The site on this TonB family protein from Mucilaginibacter pallidiroseus posed a problem of mixed chemistry. A binder had to cover aromatic and aliphatic side chains, satisfy the backbone of an exposed strand, and accommodate several charged residues nearby. Substitutions were made in a 63-residue minibinder, each variant being built on the best design so far, called the template. All structures and changes in binding came from computation, not measurement.

Target sequence: MACLCGNIRIYNSMRNRICLAVFILLSFGLKAQHQIKQKPKVYFDDTEIYPKFPGGIGAFNQYIEQNLGWPEGKKSPGKVIVSFVIEKNGSVSHARIVKPFSAEYDVAVLKVIKNSPKWIPGFIVKSGSKMPIRKQFSVPIVFSN

Starting binder: QIFPFPMGNRKDAIRGYAEMLEEIKKMSGKKREVYFEALQEMFELFMKNPKYFSDDDDDDDDQ

Predicted structure:
């Protein structure tokens, strides 16, 4: 086979040293990779973990889109800001309009928030124990095109 | 749609803003603009009007 003889001598000598360095670097990279993947974390005292909608952000967005009743076919641009409380057991309570848009849309927003499934409760760490918390949330419901 | 923010106090609002901003950065085009404006409006509203927080210990006796 035709080969590139001009580079072979340097290539062989450099390859041995570079291959060793690359193997060492790859071994370090694999160790760093494994170090990053840790088991569930230890929480510091007074750490606060907020309540979460079951299924996360995507599930919340899907819930709103599927359950927010639009009174009219075409939506006017605007925003309704609603607040509510997630109780220690995950129940939604104290739903209220902070910034209204229209009476009909405000009622629809309140209804969909009040009908939310239970959330996963949040907690605060006290003396190494997780204690459920009550937490206020707020969300802008955006009406677009 | 946008995910709800913890808004019980100023500390909640700051943390929630940062988390929601990360969600919005994953959006593209006009949708990202619309939600970024909504996020900014809500944050400014609460920070300028602390009474909207659930905190009801803003009484004068805290002197």
């Amino acid at each position: 086979m035709a080969c590139l003889c001009g580079n072979i001598r340097i290539y062989n000598s450099m390859r041995n040293r570079i291959c060793l360095a690359v193997f060492i670097l790859l071994s370090f990279g694999l160790k760093a990779q494994h170090q990053i993947k840790q088991k569930p974390k230890v929480y510091f005292d007074d750490t606060e973990i907020y309540p979460k909608f079951p299924g996360g952000i995507g599930a919340f967005n899907q819930y709103i889109e599927q359950n927010l009743g639009w009174p009219e076919g075409k939506k006017s641009p605007g925003k309704v800001i609603v607040s509510f409380v997630i109780e220690k057991n995950g129940s939604v309570s104290h739903a209220r309009i902070v910034k209204p848009f229209s009476a009909e849309y405000d009622v629809a927003v309140l209804k969909v928030i009040k009908n939310s499934p239970k959330w996963i409760p949040g907690f605060i760490v006290k003396s190494g124990s997780k204690m459920p918390i009550r937490k206020q949330f707020s969300v802008p419901i955006v009406f677009s095109n | 749609q946008i995910f709800p923010f913890p808004m019980g106090n100023r500390k909640d609002a700051i943390r929630g803003y940062a988390e929601m901003l990360e969600e919005i950065k994953k959006m593209s085009g006009k949708k990202r603009e619309v939600y970024f404006e909504a996020l900014q409006e809500m944050f400014e509203l609460f920070m300028k009007n602390p009474k909207y927080f659930s905190d009801d210990d803003d009484d004068d006796d805290d002197q």

In the starting model, the binder's N-terminal loop ran from the target's helix (I57 to I64) along its strand (K135 to V142). The binder's first helix met the target's Y50 and K135, its second helix lay over I81, V98 and P140, and the loop beyond reached R96 and Q136.

## L39Y

Swapping in L39Y was predicted to strengthen binding. The leucine, in the binder's second helix, had made no steady contact, whereas tyrosine packed on the target's P140. Aromatic faces sit well against proline rings, which may explain the gain, although contacts elsewhere also changed. This variant became the template.

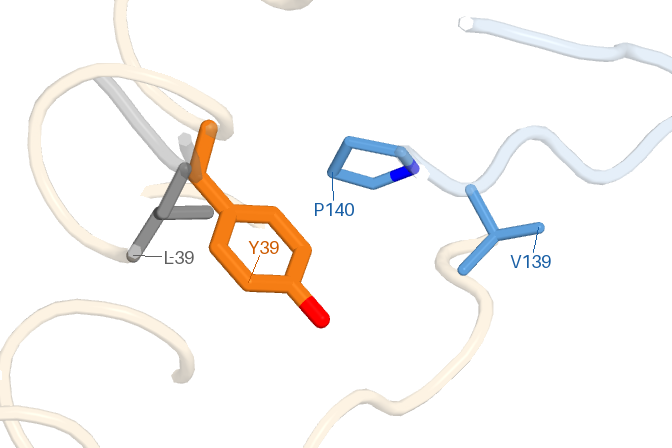
L39Y near the target's V139 and P140, with the old side chain gray, the new one orange and target residues blue. These views use one predicted model apiece and draw its polar contacts as dashes; the description keeps to bonds found in a majority of the models.

## Y52E

The Y52E variant was predicted to associate with the target less readily than the template. This loop tyrosine had packed on the target's V98 while its backbone hydrogen-bonded to R96 and Q136. Glutamate kept only the bond to R96, and the binder's F46 left the target's V98 and S138, suggesting that Y52 also supported its neighbors.

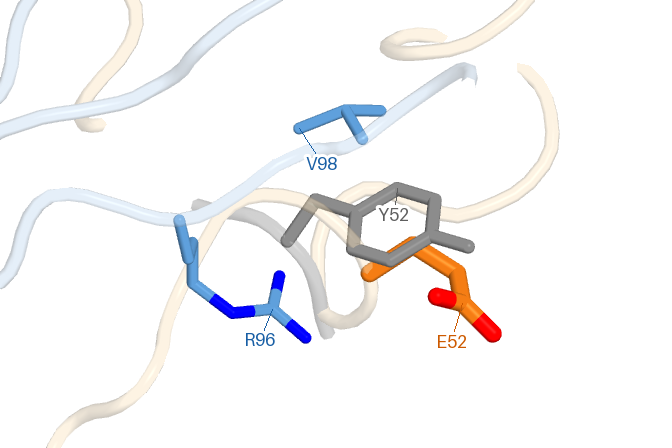
Y52E beside the target's R96 and V98.

## A38D

Under A38D, computed affinity held about steady. Alanine in the second helix had packed on the target's K79 and P140; aspartate stayed against P140 and formed a salt bridge with K79. However, the binder's Y35 and Y39 lost their packing, perhaps cancelling the benefit. Alanine was retained.

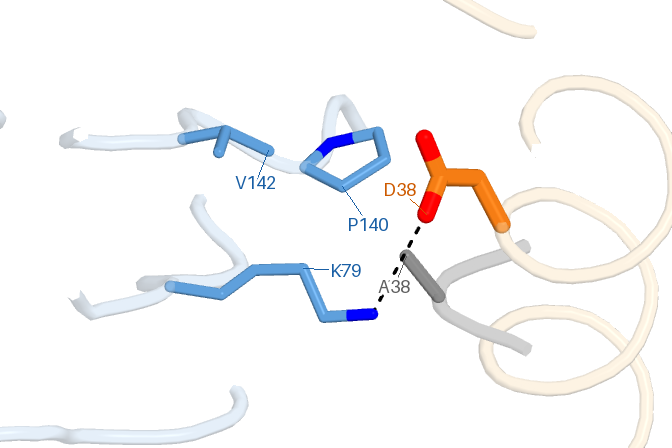
A38D with the target's K79, P140 and V142.

## V34L

The V34L variant, set against the template, was a weaker binder in the prediction. Valine in the second helix had only grazed the target's V142, and leucine merely brushed V142 and S144. The extra bulk bought no firm contact, while the binder's F46 lost its packing.

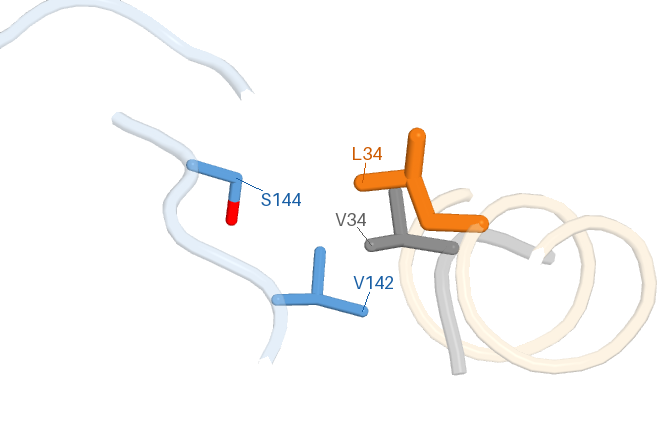
V34L near the target's V142 and S144.

## Y52R

Introducing Y52R was expected to weaken binding. Arginine still packed on the target's V98 and hydrogen-bonded to that residue's backbone, but tyrosine's backbone bonds to R96 and Q136 disappeared. The binder's F46 again lost its hold, so reaching V98 was apparently only part of tyrosine's role.

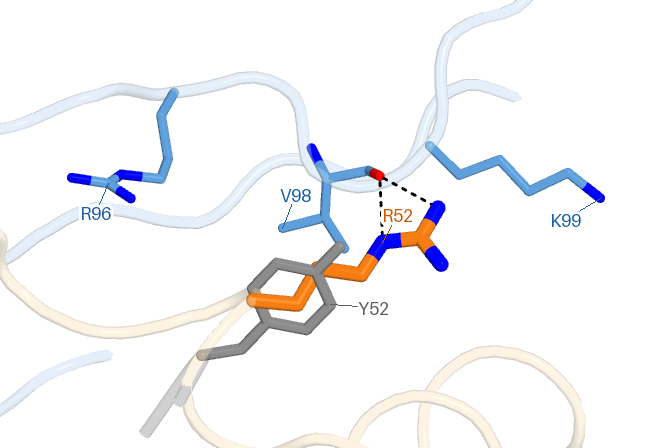
Y52R with the target's R96, V98 and K99.

## I2Y/G8S

With I2Y/G8S, the binder was modelled to associate more readily than the template. In the N-terminal loop, Y2 kept isoleucine's backbone bond to the target's N61 and added packing on F60, N61, I64 and I141. S8 hydrogen-bonded to the backbone of the target's Q136, which glycine had scarcely reached. Either substitution could have helped, and both entered the template.

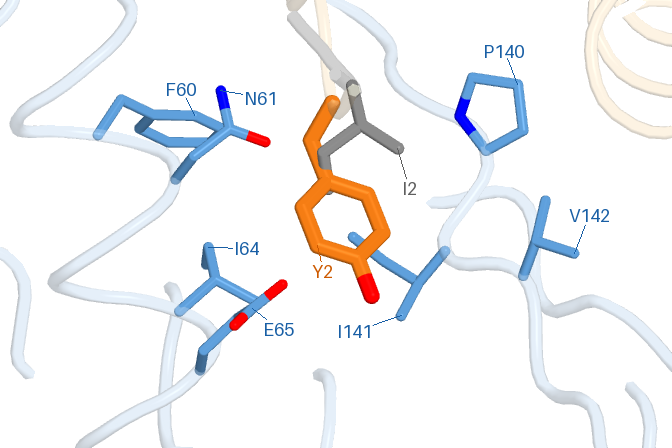
I2Y among the target's F60, N61, I64, E65, P140, I141 and V142.

## Y52L

Under Y52L, predicted affinity fell sharply. Leucine made only glancing contact with the target's R96 and V98, losing tyrosine's packing and backbone bonds, and the binder's F46 also came off V98. Hydrophobicity alone seemed insufficient here.

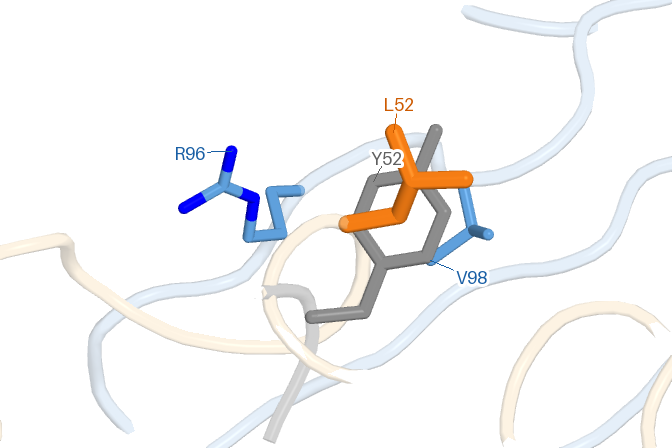
Y52L beside the target's R96 and V98.

## Y39F/Y52W

Compared with the template, Y39F/Y52W was a far weaker binder in the model. F39 packed on the target's P140 as tyrosine had, but W52 hardly reached R96 or V98, and the binder's F46 disengaged. The pattern pointed toward position 52, although the two substitutions were not separated.

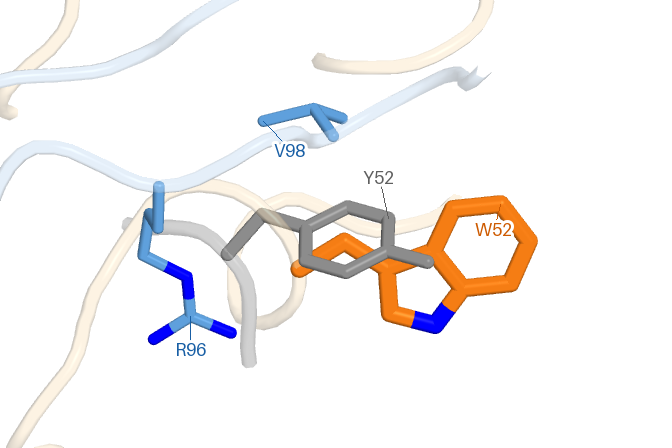
Y52W beside the target's R96 and V98.

## S8T/F46Y

Swapping in S8T/F46Y was predicted to weaken binding greatly. Threonine preserved serine's bond to the backbone of the target's Q136. In the second helix, F46 had packed on the target's V98 and S138, whereas tyrosine made no steady contact. Its hydroxyl may have been hard to accommodate, though a cost from threonine could not be excluded.

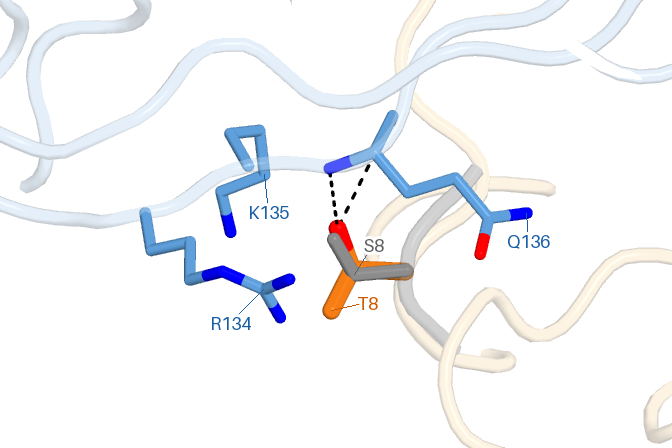
S8T with the target's R134, K135 and Q136.

## F46M

The F46M variant was expected to associate far less readily than the template. Methionine kept contact with the target's V98 but lost S138. A flexible chain probably could not cover the surface that phenylalanine's flat ring had spanned.

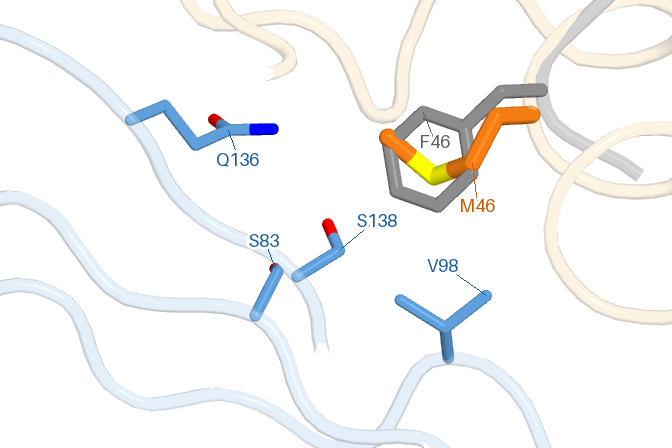
F46M among the target's S83, V98, Q136 and S138.

## R15I/S54H

Under R15I/S54H, computed affinity dropped. R15, in the first helix, had packed on and hydrogen-bonded to the target's Y50, and isoleucine did neither. In the later loop, H54 exchanged serine's packing on the target's Q136 for a backbone bond to R96. Either loss could have been responsible.

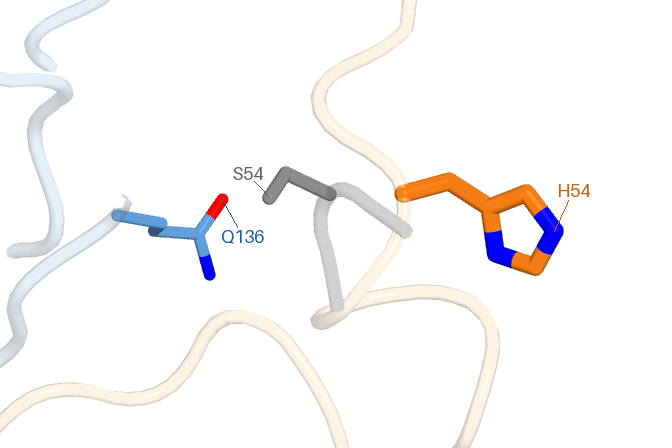
S54H beside the target's Q136.

## M42E

Set against the template, M42E was predicted to be a much weaker binder. From the second helix, methionine had packed on the target's I81, S138, V139 and P140. Glutamate only skimmed K79, P140 and V142, and the binder shifted on the target. Burying a carboxylate on this largely nonpolar patch was probably too costly.

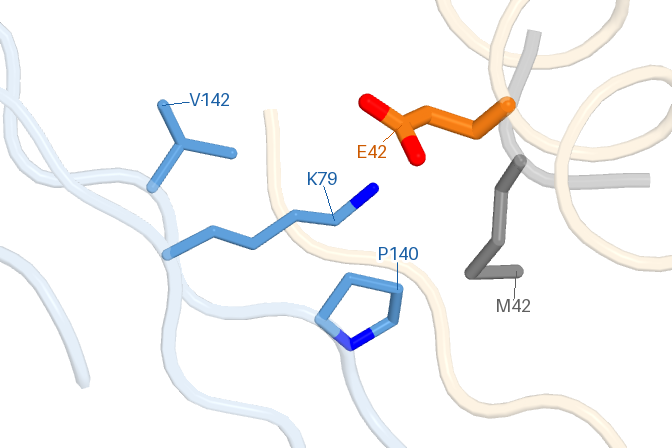
M42E with the target's K79, P140 and V142, the old binder overlaid on the new pose.

## L45Y

Introducing L45Y left the binder weaker in the prediction. Leucine in the second helix had packed on the target's V98; tyrosine did so too and also reached K99. These added contacts did not explain the decline.

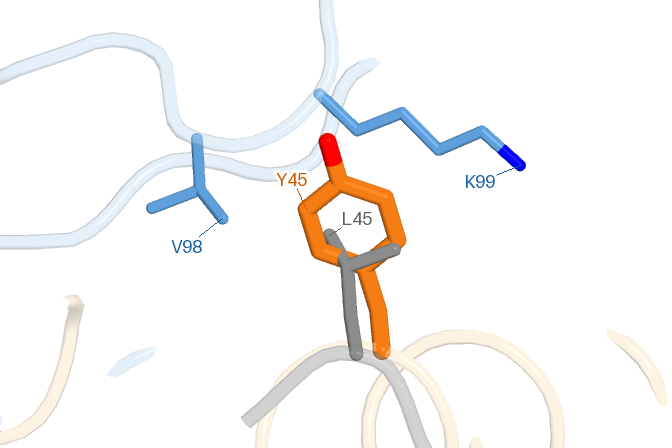
L45Y beside the target's V98 and K99.

## Q1E/F3A

The Q1E/F3A variant was modelled to associate much less readily than the template. At the N-terminus, E1 lost glutamine's backbone bond to the target's N61, while A3 still touched the target's I57 with far less surface than phenylalanine offered. The new charge, the missing ring or both may have mattered.

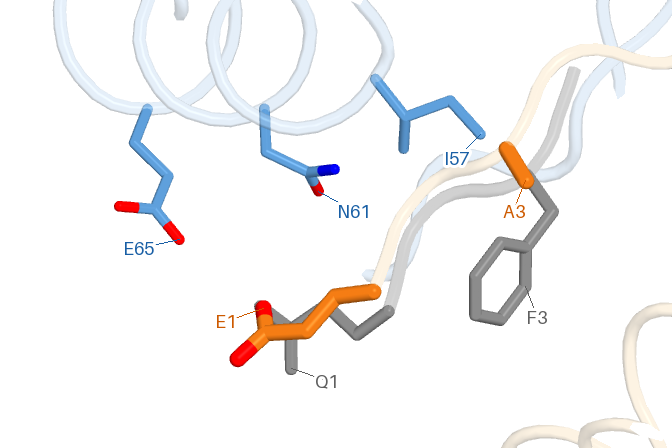
Q1E/F3A with the target's I57, N61 and E65, the old binder overlaid on the new pose.

## F53E

Under F53E, predicted affinity went down steeply. The binder's F53 had only brushed the target's R96 and Q136, and glutamate made no steady contact. Yet the binder's F46 lost its packing and M7 lost a bond to the target's Q136, suggesting that this loop phenylalanine helped position other binder residues.

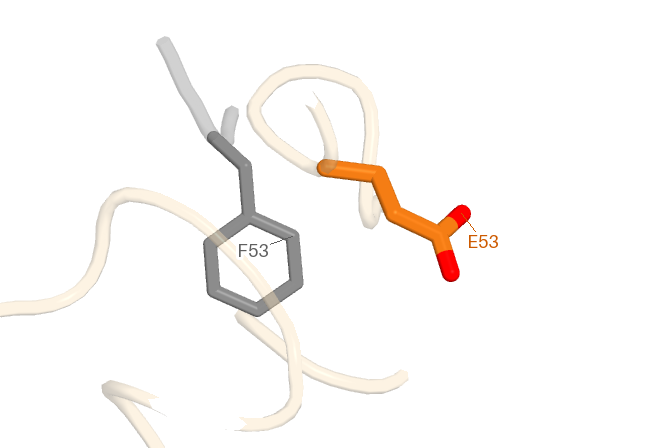
F53E, with the old binder overlaid on the new pose and no target residue close enough to draw.

## D12N

Relative to the template, D12N was computed to bind more weakly. Aspartate in the first helix had formed a salt bridge with the target's K135 and a hydrogen bond to Y50, despite lying near the negative E48. Asparagine kept only a hydrogen bond to K135. The lost attractions apparently outweighed any relief from repulsion.

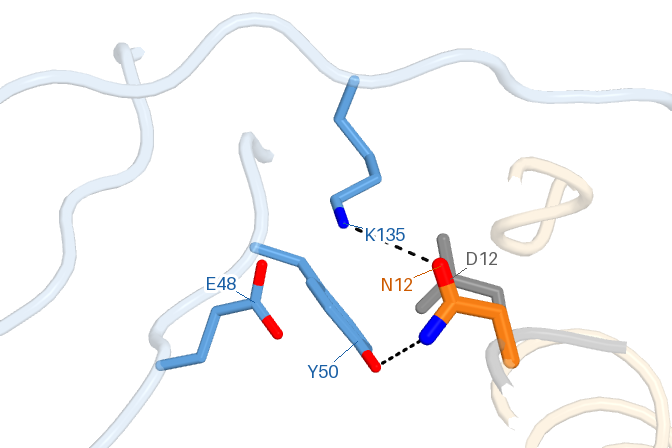
D12N with the target's E48, Y50 and K135.

## P4I

Swapping in P4I was predicted to strengthen binding. Both residues packed from the N-terminal loop on the target's I57, F60, W119 and F137, so the partners alone did not explain the gain. Isoleucine may have filled this hydrophobic pocket better. The binder's Y2 and M7 gained packing, while its F3, F5 and D12 each lost a contact. This variant became the template.

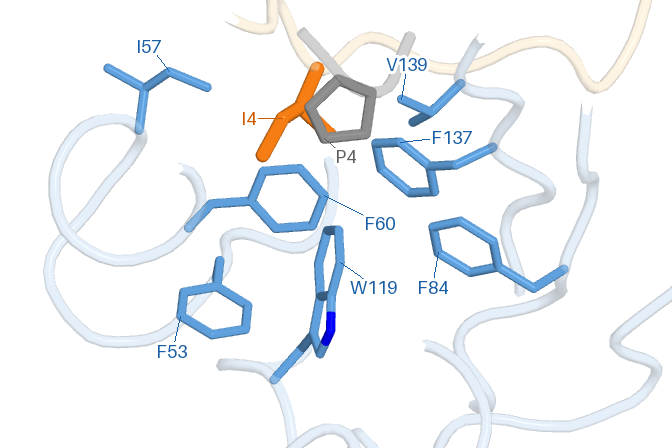
P4I among the target's F53, I57, F60, F84, W119, F137 and V139.

## Y2I/S8G

The Y2I/S8G variant was expected to associate less readily than the template. Isoleucine still packed on the target's F60, N61 and I64, but lost tyrosine's contacts with V139 and I141 and its bond to the V142 backbone. Glycine gave up the bond to the target's Q136, and the binder shifted. This reversal supported the pair without separating their contributions.

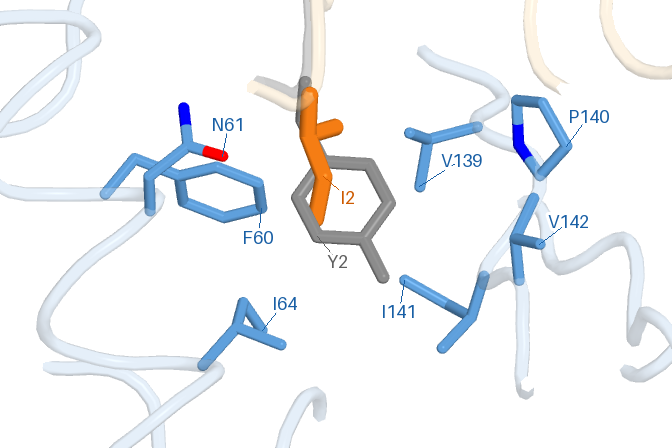
Y2I among the target's F60, N61, I64, V139, P140, I141 and V142.

## F46K

Under F46K, modelled affinity fell sharply. Lysine replaced packing on the target's V98 and S138 with hydrogen bonds to Q136 and S138, and the binder's M7 lost a bond to Q136. Polar contacts apparently could not substitute for the phenyl ring.

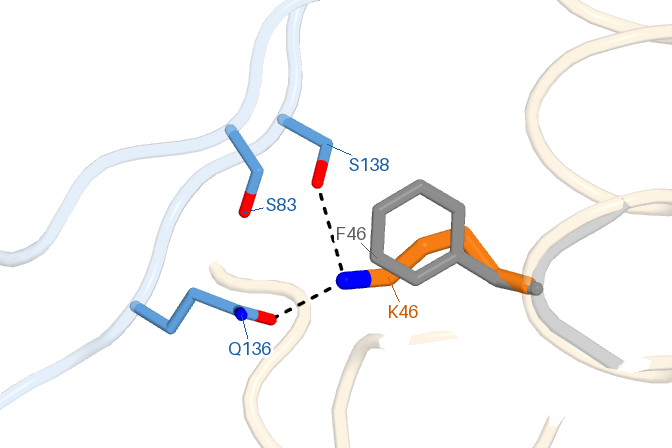
F46K with the target's S83, Q136 and S138, the old binder overlaid on the new pose.

## The resulting design

The best design carried I2Y/P4I/G8S/L39Y. It was predicted to bind far better than the starting binder, and its interface was modelled with confidence.

Final binder: QYFIFPMSNRKDAIRGYAEMLEEIKKMSGKKREVYFEAYQEMFELFMKNPKYFSDDDDDDDDQ

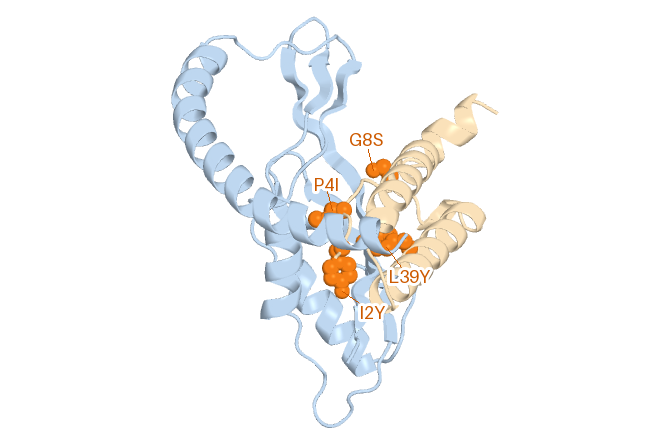
The final complex, with the target pale blue, the binder pale orange and side chains that differ from the start as orange spheres.

## What this target wants

In the binder's N-terminal loop, the predictions favored isoleucine at position 4, in the pocket formed by the target's I57, F60, W119 and F137. They favored Y2 and S8 as a pair, one covering nonpolar surface and the other bonding to the strand backbone, with the binder's M7 also pairing with the target's Q136. In the first helix, they preferred aspartate at position 12, facing the target's K135.

In the second helix, they favored tyrosine at 39 against the target's P140, nonpolar methionine at 42 over I81 and P140, and phenylalanine at 46 across V98 and S138. In the following loop, Y52 outperformed every replacement tried, and F53 appeared to matter despite little direct contact.

The predictions argued against introducing charge at binder positions 42, 46, 52 or 53, against the bulkier residues tried at 34 and 45, and against the pairs Q1E/F3A and R15I/S54H. An extra salt bridge from position 38 brought no net gain. Overall, they favored well-fitted nonpolar packing with the backbone hydrogen bonds around the target's Q136 preserved.